The target is a MoaD/ThiS family protein from the TACK group.

Target sequence (residues cited without a prefix): MICVDVRIIGLRRVSEKELYKICVESYNTVSDVIKIIESKLGYRFNLDEIMIVCNDKQVYVEETLPSSCENLVIFPLALGG

Starting antibody Fv (heavy chain H: and light chain L:, each numbered sequentially): VH: EVKLVESEGGLVQPGSSMKFSCTASGFTIKYDAMAWVRQVPGKGLEWVANINNKGDSTDYLDSLKSRFIISRDNAKNILYLQMSSLKSEDTATYYCARTLGGIGFSYWGQGTTLTVSS VL: DIVMTQSQKFMSTSVGDRVSVTCKASQNIDFYVAWYQQKPGQSPKALIYSASYRASGVPDRFTGSGSGTDFTLTINNVQSEDLAYFCQQVGKKSSTFGGGTKLEIK

Co-folded model of the target and the binder:
């Protein structure tokens, strides 16, 4: 079982200081963690509009959650203009 | 340990070409957007180019896009900057960087110095 | 073509002081600002993303604030070395750095 602290940046409904502790199995993906967060928030992310970062490194939803990932941050991407 | 190491710089004459490589160790770059940034001695930083993780989307500082080409070889874990028609104003320390595209540059290489002088 | 202006190029301070480094964008960029520290002879290191999120391993004496056009990096307990601080507007396709602010420690 791998536990990760999740923080969401720039979402008006969520404090940037709020941490969500999510624990999953070692075979679970980043997508599985995102789905749990979406359920807790009652909100669906547009994956084209966010970046998911694990310890200052971008991760993708199809990846298995790295066992070294202690902090996962969801950042909003800048609009293209 | 995560490292980004740029290839050796040098002194070249105006009009020359040069290619920098940036070798990553301690992580694989194939999942990351990458960038080049340069710094003129005693001055600020100037963004040069971005490349996405796959290498099929690039962006350049407008003044450089006709002369500079960013590319990557994910199998070798190397980022490149091909520079042509070099001018004295291209004299700078060049850094490769791992980016969180749209967020910031999370890790910077040690830098390599290019001097363009006649 | 967003310009990031750091109006103070040099700031005098002492070890232990609290200083604020400011950065002004030429147009509204929401919170898409990063901050970097550069020590003499070294490459830049990330301090702050998205105006206020502290990068991994950065001590809490560094605080970012602001939105829109006005951004501040606050440094508590200034350390005993010459340091430069740069802001960055980070866009999807391009990026612009401020001119930098160098602390002169007395």
């Amino acid at each position: 079982m791998i536990c990760v602290d999740v923080r969401i940046i720039g979402l008006r409904r969520v404090s940037e200081k709020e941490l969500y502790k999510i624990c999953v199995e070692s075979y679970n993906t980043v997508s599985d963690v995102i789905k749990i967060i979406e359920s807790k928030l009652g909100y669906r992310f547009n994956l084209d509009e966010i970046m998911i970062v694990c310890n200052d490194k971008q991760v993708y939803v199809e990846e298995t959650l790295p066992s070294s990932c202690e902090n996962l941050v969801i950042f909003p991407l800048a609009l293209g203009g | 340990e995560v490292k980004l190491v740029e290839s050796e710089g040098g002194l070249v004459q105006p009009g020359s070409s040069m290619k920098f490589s940036c070798t990553a160790s301690g992580f694989t770059i194939k999942y990351d957007a990458m960038a080049w940034v340069r710094q003129v001695p005693g001055k600020g930083l100037e963004w040069v180019a971005n490349i996405n993780n796959k290498g099929d989307s690039t962006d350049y500082l407008d003044s450089l896009k006709s002369r500079f080409i960013i590319s990557r070889d994910n199998a070798k874990n190397i980022l490149y900057l091909q520079m042509s028609s070099l001018k004295s104003e291209d004299t700078a320390t060049y850094y490769c960087a791992r980016t969180l595209g749209g967020i910031g540059f999370s890790y910077w290489g040690q830098g390599t110095t290019l001097t363009v002088s006649s | 073509d967003i310009v990031m202006t750091q109006s103070q190029k040099f700031m005098s301070t002492s070890v232990g002081d609290r200083v604020s480094v400011t950065c002004k964008a030429s147009q509204n960029i929401d919170f898409y600002v990063a901050w970097y520290q550069q020590k003499p002879g070294q490459s830049p290191k990330a301090l702050i993303y998205s105006a206020s999120y502290r990068a991994s391993g950065v001590p809490d004496r560094f605080t970012g604030s602001g939105s829109g056009t006005d951004f501040t990096l606050t440094i508590n307990n200034v350390q005993s070395e010459d340091l430069a601080y740069f802001c960055q507007q980070v866009g999807k396709k391009s990026s612009t750095f401020g001119g930098g602010t160098k602390l002169e420690i007395k």

Every structure and every effect on binding here is a computational prediction, not a measurement.

## Round 1

True or false: L:Tyr32Glu is predicted to outperform the starting design? False, it underperforms. In CDR-L1, the tyrosine lies against Pro76, Leu77 and Ala78 and hydrogen-bonds to the Leu77 backbone. The variant has no reliable pose, perhaps because a charged glutamate suits this nonpolar stretch poorly.

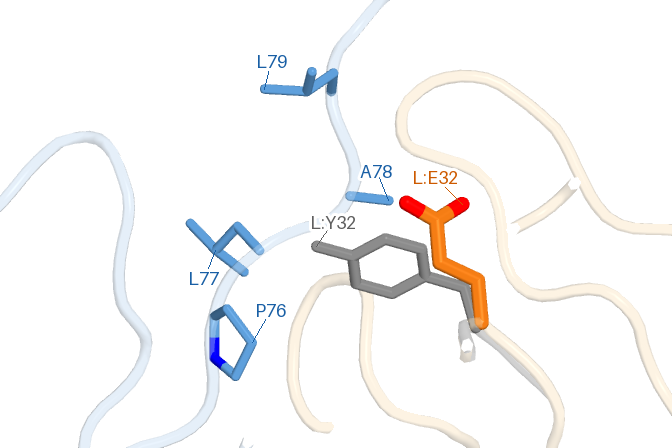
L:Tyr32Glu overlaid on the earlier pose near Pro76 to Leu79, with the old side chain gray, the new one orange and target residues blue. Here and below, any dashes link polar atoms that lie close in one sampled model; a bond that most other predictions lack is treated as absent in the text.

## Round 2

Does H:Tyr31Phe + L:Tyr49Glu make the binder stick better? No, predicted binding is far worse. H:Tyr31 in CDR-H1 meets Tyr60 through packing and a backbone hydrogen bond, while framework residue L:Tyr49 rests on Phe75. The variant cannot be placed confidently. A charge beside Phe75 may be costly, but neither change is tested alone.

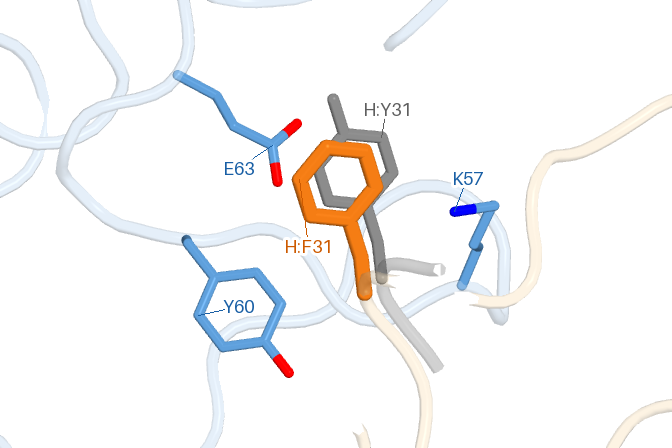
H:Tyr31Phe overlaid on the earlier pose near Lys57, Tyr60 and Glu63.

## Round 3

Is H:Asn53Leu + L:Tyr53Ile an improvement? No, it is a predicted step backward. H:Asn53 in CDR-H2 only grazes Tyr60, whereas L:Tyr53 in CDR-L2 covers Arg7, Ile9, Val73 and Phe75. The new pose is too uncertain to show which change hurts.

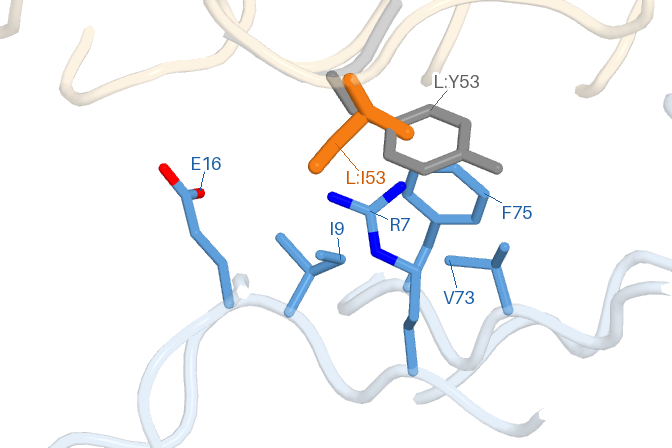
L:Tyr53Ile with Arg7, Ile9, Glu16, Val73 and Phe75.

## Round 4

True or false: H:Tyr31Asn + H:Arg98Tyr is expected to beat the starting design? True, and both changes carry forward. H:Asn31 keeps the packing and backbone hydrogen bond to Tyr60. In CDR-H3, H:Tyr98 still lies against Lys57 but hydrogen-bonds to the backbone of Gln58 instead of Asp56.

H:Asp32 gains a hydrogen bond to Tyr60, and H:Tyr107 gains one to the Asn55 backbone. Removing a positive charge beside Lys57 plausibly helps, though the pair shares the credit.

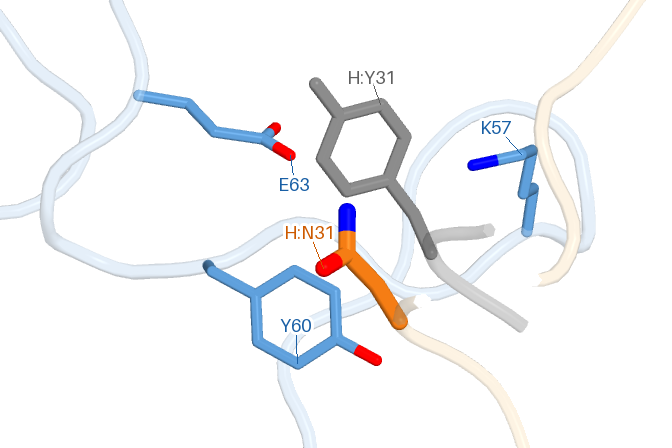
H:Tyr31Asn with Lys57, Tyr60 and Glu63.

## Round 5

Would H:Asp32Asn + L:Tyr32Arg tighten binding relative to the best design so far? No, modelled binding weakens. Neutral H:Asn32 loses the aspartate's salt bridge to Lys57 and hydrogen bond to Tyr60. L:Arg32 only brushes Leu77 and Ala78, where the tyrosine packs. Either loss could explain the drop.

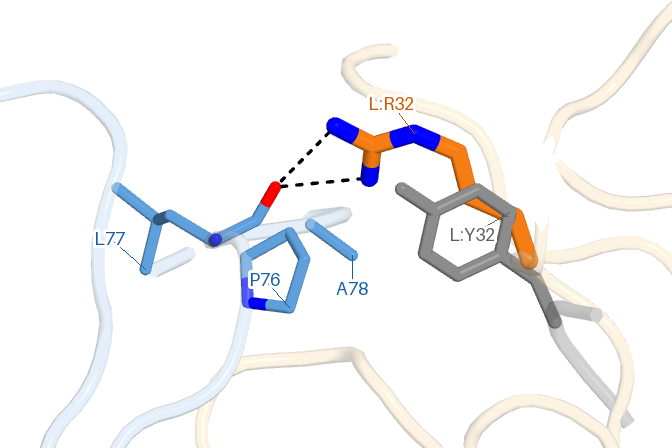
L:Tyr32Arg with Pro76, Leu77 and Ala78.

## Round 6

Does L:Ser52His improve on the best design so far? No, it is predicted to be on par, so serine stays. This CDR-L2 serine scarcely reaches Glu16, while histidine packs against it and forms a hydrogen bond. The extra contact may do little more than replace water around the glutamate.

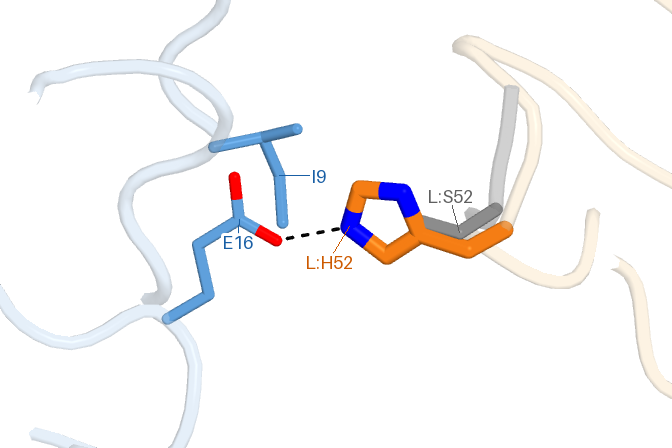
L:Ser52His with Ile9 and Glu16.

## Round 7

True or false: L:Phe31Ile + L:Gly91Ser should outperform the best design so far? True in the prediction, and both are kept. In CDR-L1, the phenylalanine leans on Pro76, while isoleucine only skims Ile9 and Pro76. L:Ser91 in CDR-L3 grazes Gly81, as the glycine does.

The gains appear elsewhere: H:Ile103 packs against Leu77, and L:Tyr32 hydrogen-bonds to the Ala78 backbone. The pair may help its neighbors settle against the target's tail.

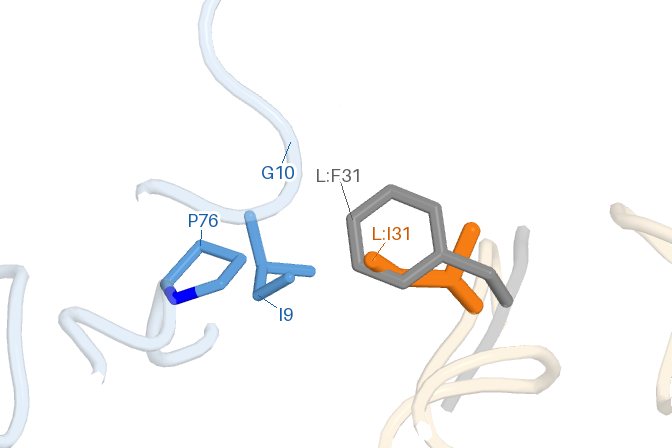
L:Phe31Ile with Ile9, Gly10 and Pro76.

## Round 8

Does H:Asn31Val + L:Tyr53Leu give a better grip on the target? No, computed binding is much worse. The changes replace the asparagine against Tyr60 and the ring spanning Arg7, Ile9, Val73 and Phe75. No dependable pose emerges, so the cause stays open.

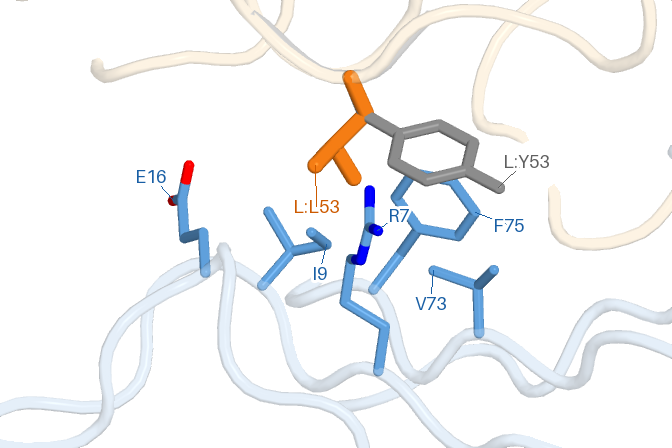
L:Tyr53Leu overlaid on the earlier pose near Arg7, Ile9, Glu16, Val73 and Phe75.

## Round 9

Is H:Tyr98Arg + L:Lys92Ile a step forward? No, it is a predicted step back. L:Ile92 in CDR-L3 trades the lysine's contact with Gly81 for packing on Leu77 and Leu79 and a backbone hydrogen bond with Ala78.

H:Arg98, however, gives up the bond to Gln58 and puts a positive charge near Lys57, and H:Phe27, H:Asn31 and H:Asp32 each lose a contact. Repulsion would fit round 4, although position 98 never changes alone.

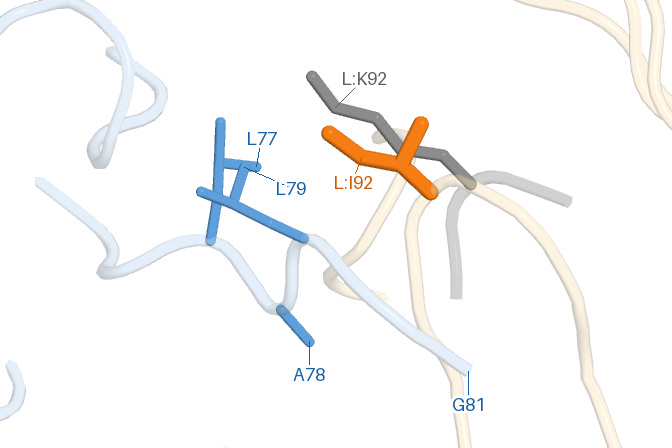
L:Lys92Ile with Leu77, Ala78, Leu79 and Gly81.

## Round 10

True or false: H:Gly102Leu + H:Ser106Ile is predicted to surpass the best design so far? False, it falls short, and the binder adopts a different pose. In CDR-H3, position 102 goes from grazing Leu77 to meeting Lys57 and the Asp56 backbone. H:Ile106 loses the serine's packing and hydrogen bond with Asp56 and just reaches Ile9. The original fit may need small residues here.

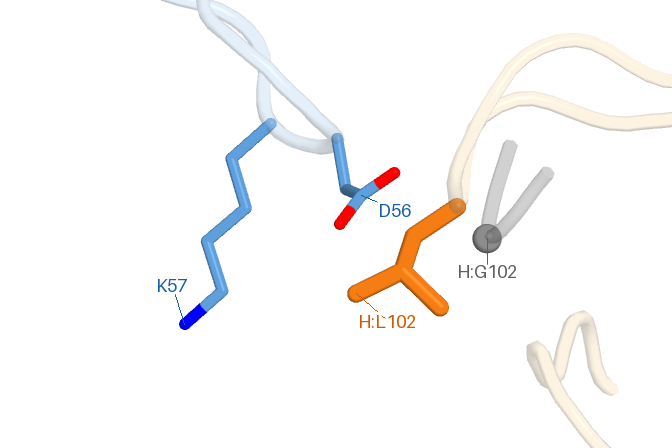
H:Gly102Leu with Asp56 and Lys57, the old binder overlaid on the new pose.

## Round 11

Would L:Ile31Leu help the binder hold on? No, predicted binding declines. Leucine grazes Glu16 instead of Ile9 and Pro76, and both neighboring contacts gained in round 7 disappear. Since the two side chains are isomers, shape probably matters more than hydrophobicity here.

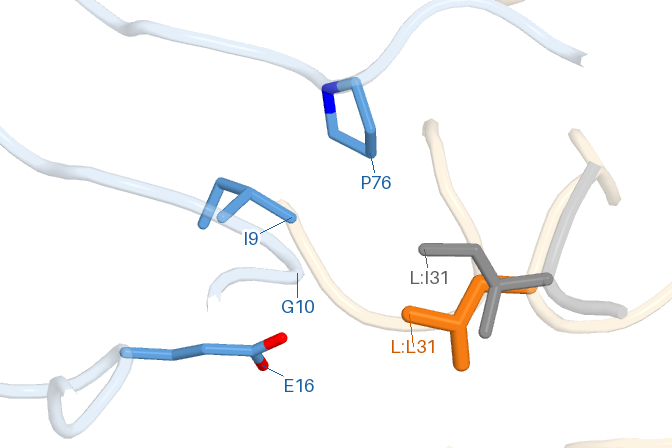
L:Ile31Leu with Ile9, Gly10, Glu16 and Pro76.

## Round 12

Is L:Tyr49Ile + L:Ser52Thr an advance? No, it is a large predicted setback. Position 49 still meets Phe75, and position 52 hydrogen-bonds to Glu16 both before and after. H:Ile103 loses Leu77 and L:Tyr32 loses its bond to Ala78, but the contacts do not explain so steep a fall.

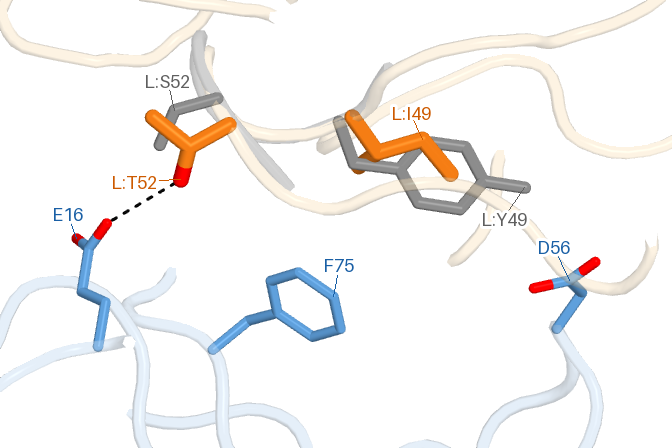
L:Tyr49Ile + L:Ser52Thr with Glu16, Asp56 and Phe75.

## Round 13

True or false: L:Tyr53Ala is expected to outdo the best design so far? True, and it carries forward. Alanine gives up Arg7 and Val73 but keeps Ile9 and Phe75, while L:Ser56 gains packing against Asn55.

A small side chain may let CDR-L2 sit more comfortably on these strands. Isoleucine and leucine fare poorly here, which is compatible with that idea, though both come with a second change.

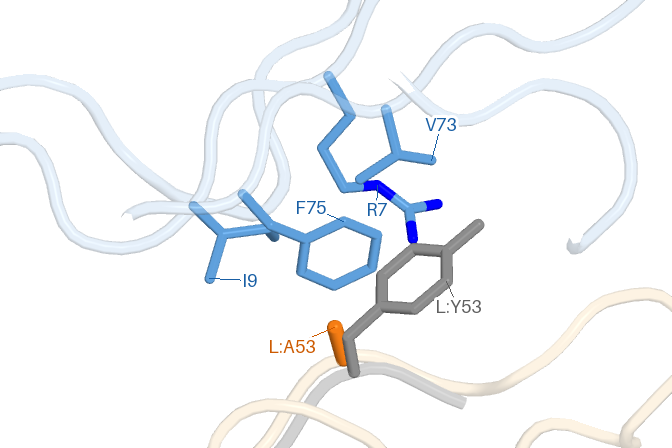
L:Tyr53Ala with Arg7, Ile9, Val73 and Phe75.

## Round 14

Does H:Leu100Phe strengthen binding? No, modelled binding is far weaker. This CDR-H3 leucine nestles among Met51, Val53, Asp56, Lys57 and Gln58. Phenylalanine retains all but Gln58, yet H:Tyr98, H:Ser106 and L:Tyr32 each lose a contact, although L:Tyr32 picks up Pro76. The ring is probably too bulky, displacing its neighbors.

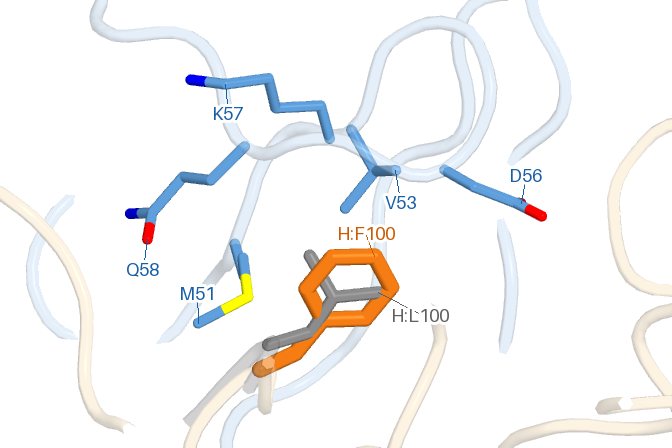
H:Leu100Phe with Met51, Val53, Asp56, Lys57 and Gln58.

## Round 15

Is L:Ile31Thr + L:Tyr32Met an improvement? No, the prediction is worse. Neither new residue holds a lasting contact, so the light touch on Pro76, the packing on Leu77 and Ala78, and the bond to Ala78 all go. H:Ile103 shifts from Leu77 to Ala78. CDR-L1 appears to release the tail.

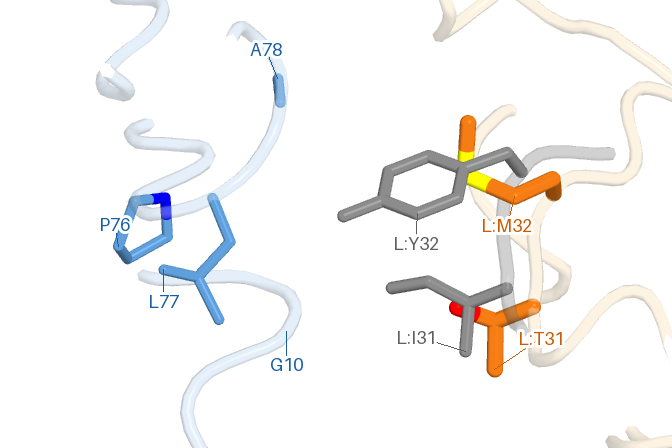
L:Ile31Thr + L:Tyr32Met with Gly10, Pro76, Leu77 and Ala78.

## Round 16

True or false: L:Tyr32Leu should beat the best design so far? False, it is predicted to trail far behind. Leucine loses the tyrosine's packing on Leu77 and Ala78 and its hydrogen bond to Ala78, merely brushing Leu79. H:Ile103 also loses Leu77. This lone change suggests that hydrophobicity cannot replace a broad ring with a hydroxyl.

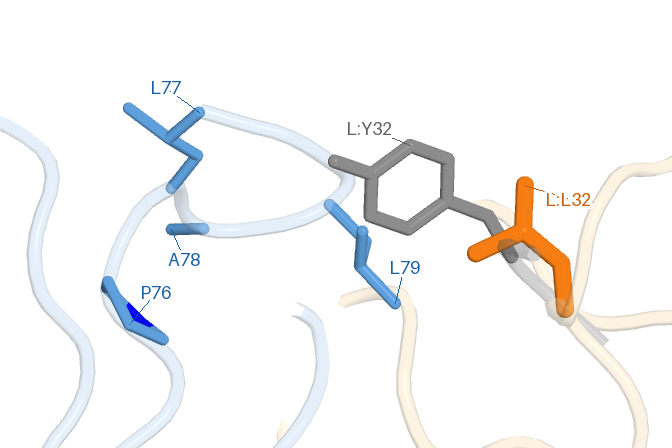
L:Tyr32Leu with Pro76, Leu77, Ala78 and Leu79.

## Round 17

Would H:Phe27Lys + H:Leu100Tyr make the binder stick better? No, computed binding is much poorer, with no trustworthy pose. H:Phe27 in CDR-H1 rests against Lys57, which a lysine might repel. Tyrosine may crowd the leucine's site by Met51 and Val53, as phenylalanine seems to.

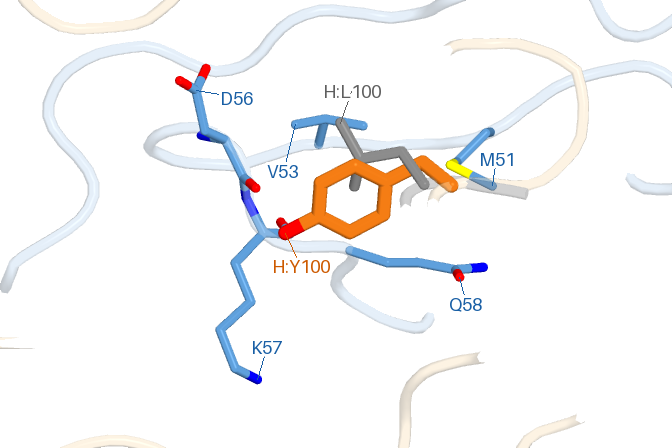
H:Leu100Tyr overlaid on the earlier pose near Met51, Val53, Asp56, Lys57 and Gln58.

## What does this target want from a binder?

The best design overall comes from round 13 and carries H:Tyr31Asn + H:Arg98Tyr + L:Phe31Ile + L:Gly91Ser + L:Tyr53Ala. It is predicted to bind far better than the start, with moderate confidence in its interface.

Final sequence: VH: EVKLVESEGGLVQPGSSMKFSCTASGFTIKNDAMAWVRQVPGKGLEWVANINNKGDSTDYLDSLKSRFIISRDNAKNILYLQMSSLKSEDTATYYCAYTLGGIGFSYWGQGTTLTVSS VL: DIVMTQSQKFMSTSVGDRVSVTCKASQNIDIYVAWYQQKPGQSPKALIYSASARASGVPDRFTGSGSGTDFTLTINNVQSEDLAYFCQQVSKKSSTFGGGTKLEIK

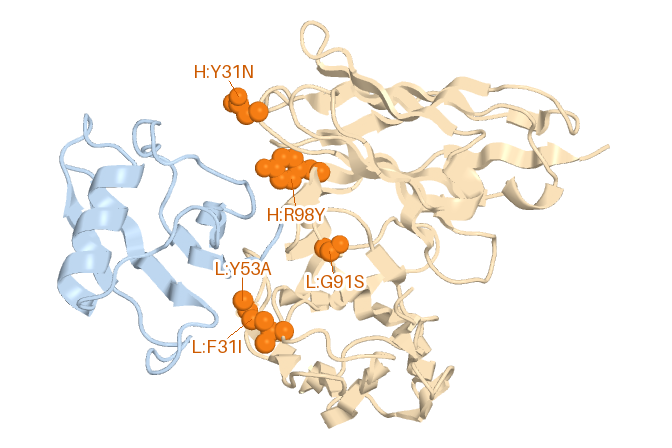
The final complex, with the target pale blue, the binder pale orange and side chains that differ from the start as orange spheres.

Along the loop from Asn55 to Tyr60, the predictions favor an acidic H:Asp32 paired with Lys57, flanked by uncharged rings at H:Phe27 and H:Tyr98. H:Asn31, H:Ser106 and H:Tyr107 add hydrogen bonds.

On the target's strands, they favor well-fitted nonpolar packing: H:Leu100 against Met51 and Val53, H:Ile103 and L:Tyr49 against Phe75, and a small L:Ala53 by Ile9. At the tail, they favor L:Tyr32 against Leu77 and Ala78, with isoleucine rather than leucine beside it at L:31.

They argue against a ring at H:100 and against replacing L:Tyr32. More tentatively, since the evidence comes from paired changes, they disfavor positive charge near Lys57, bulk at H:102 and H:106, and loss of the ring at L:49.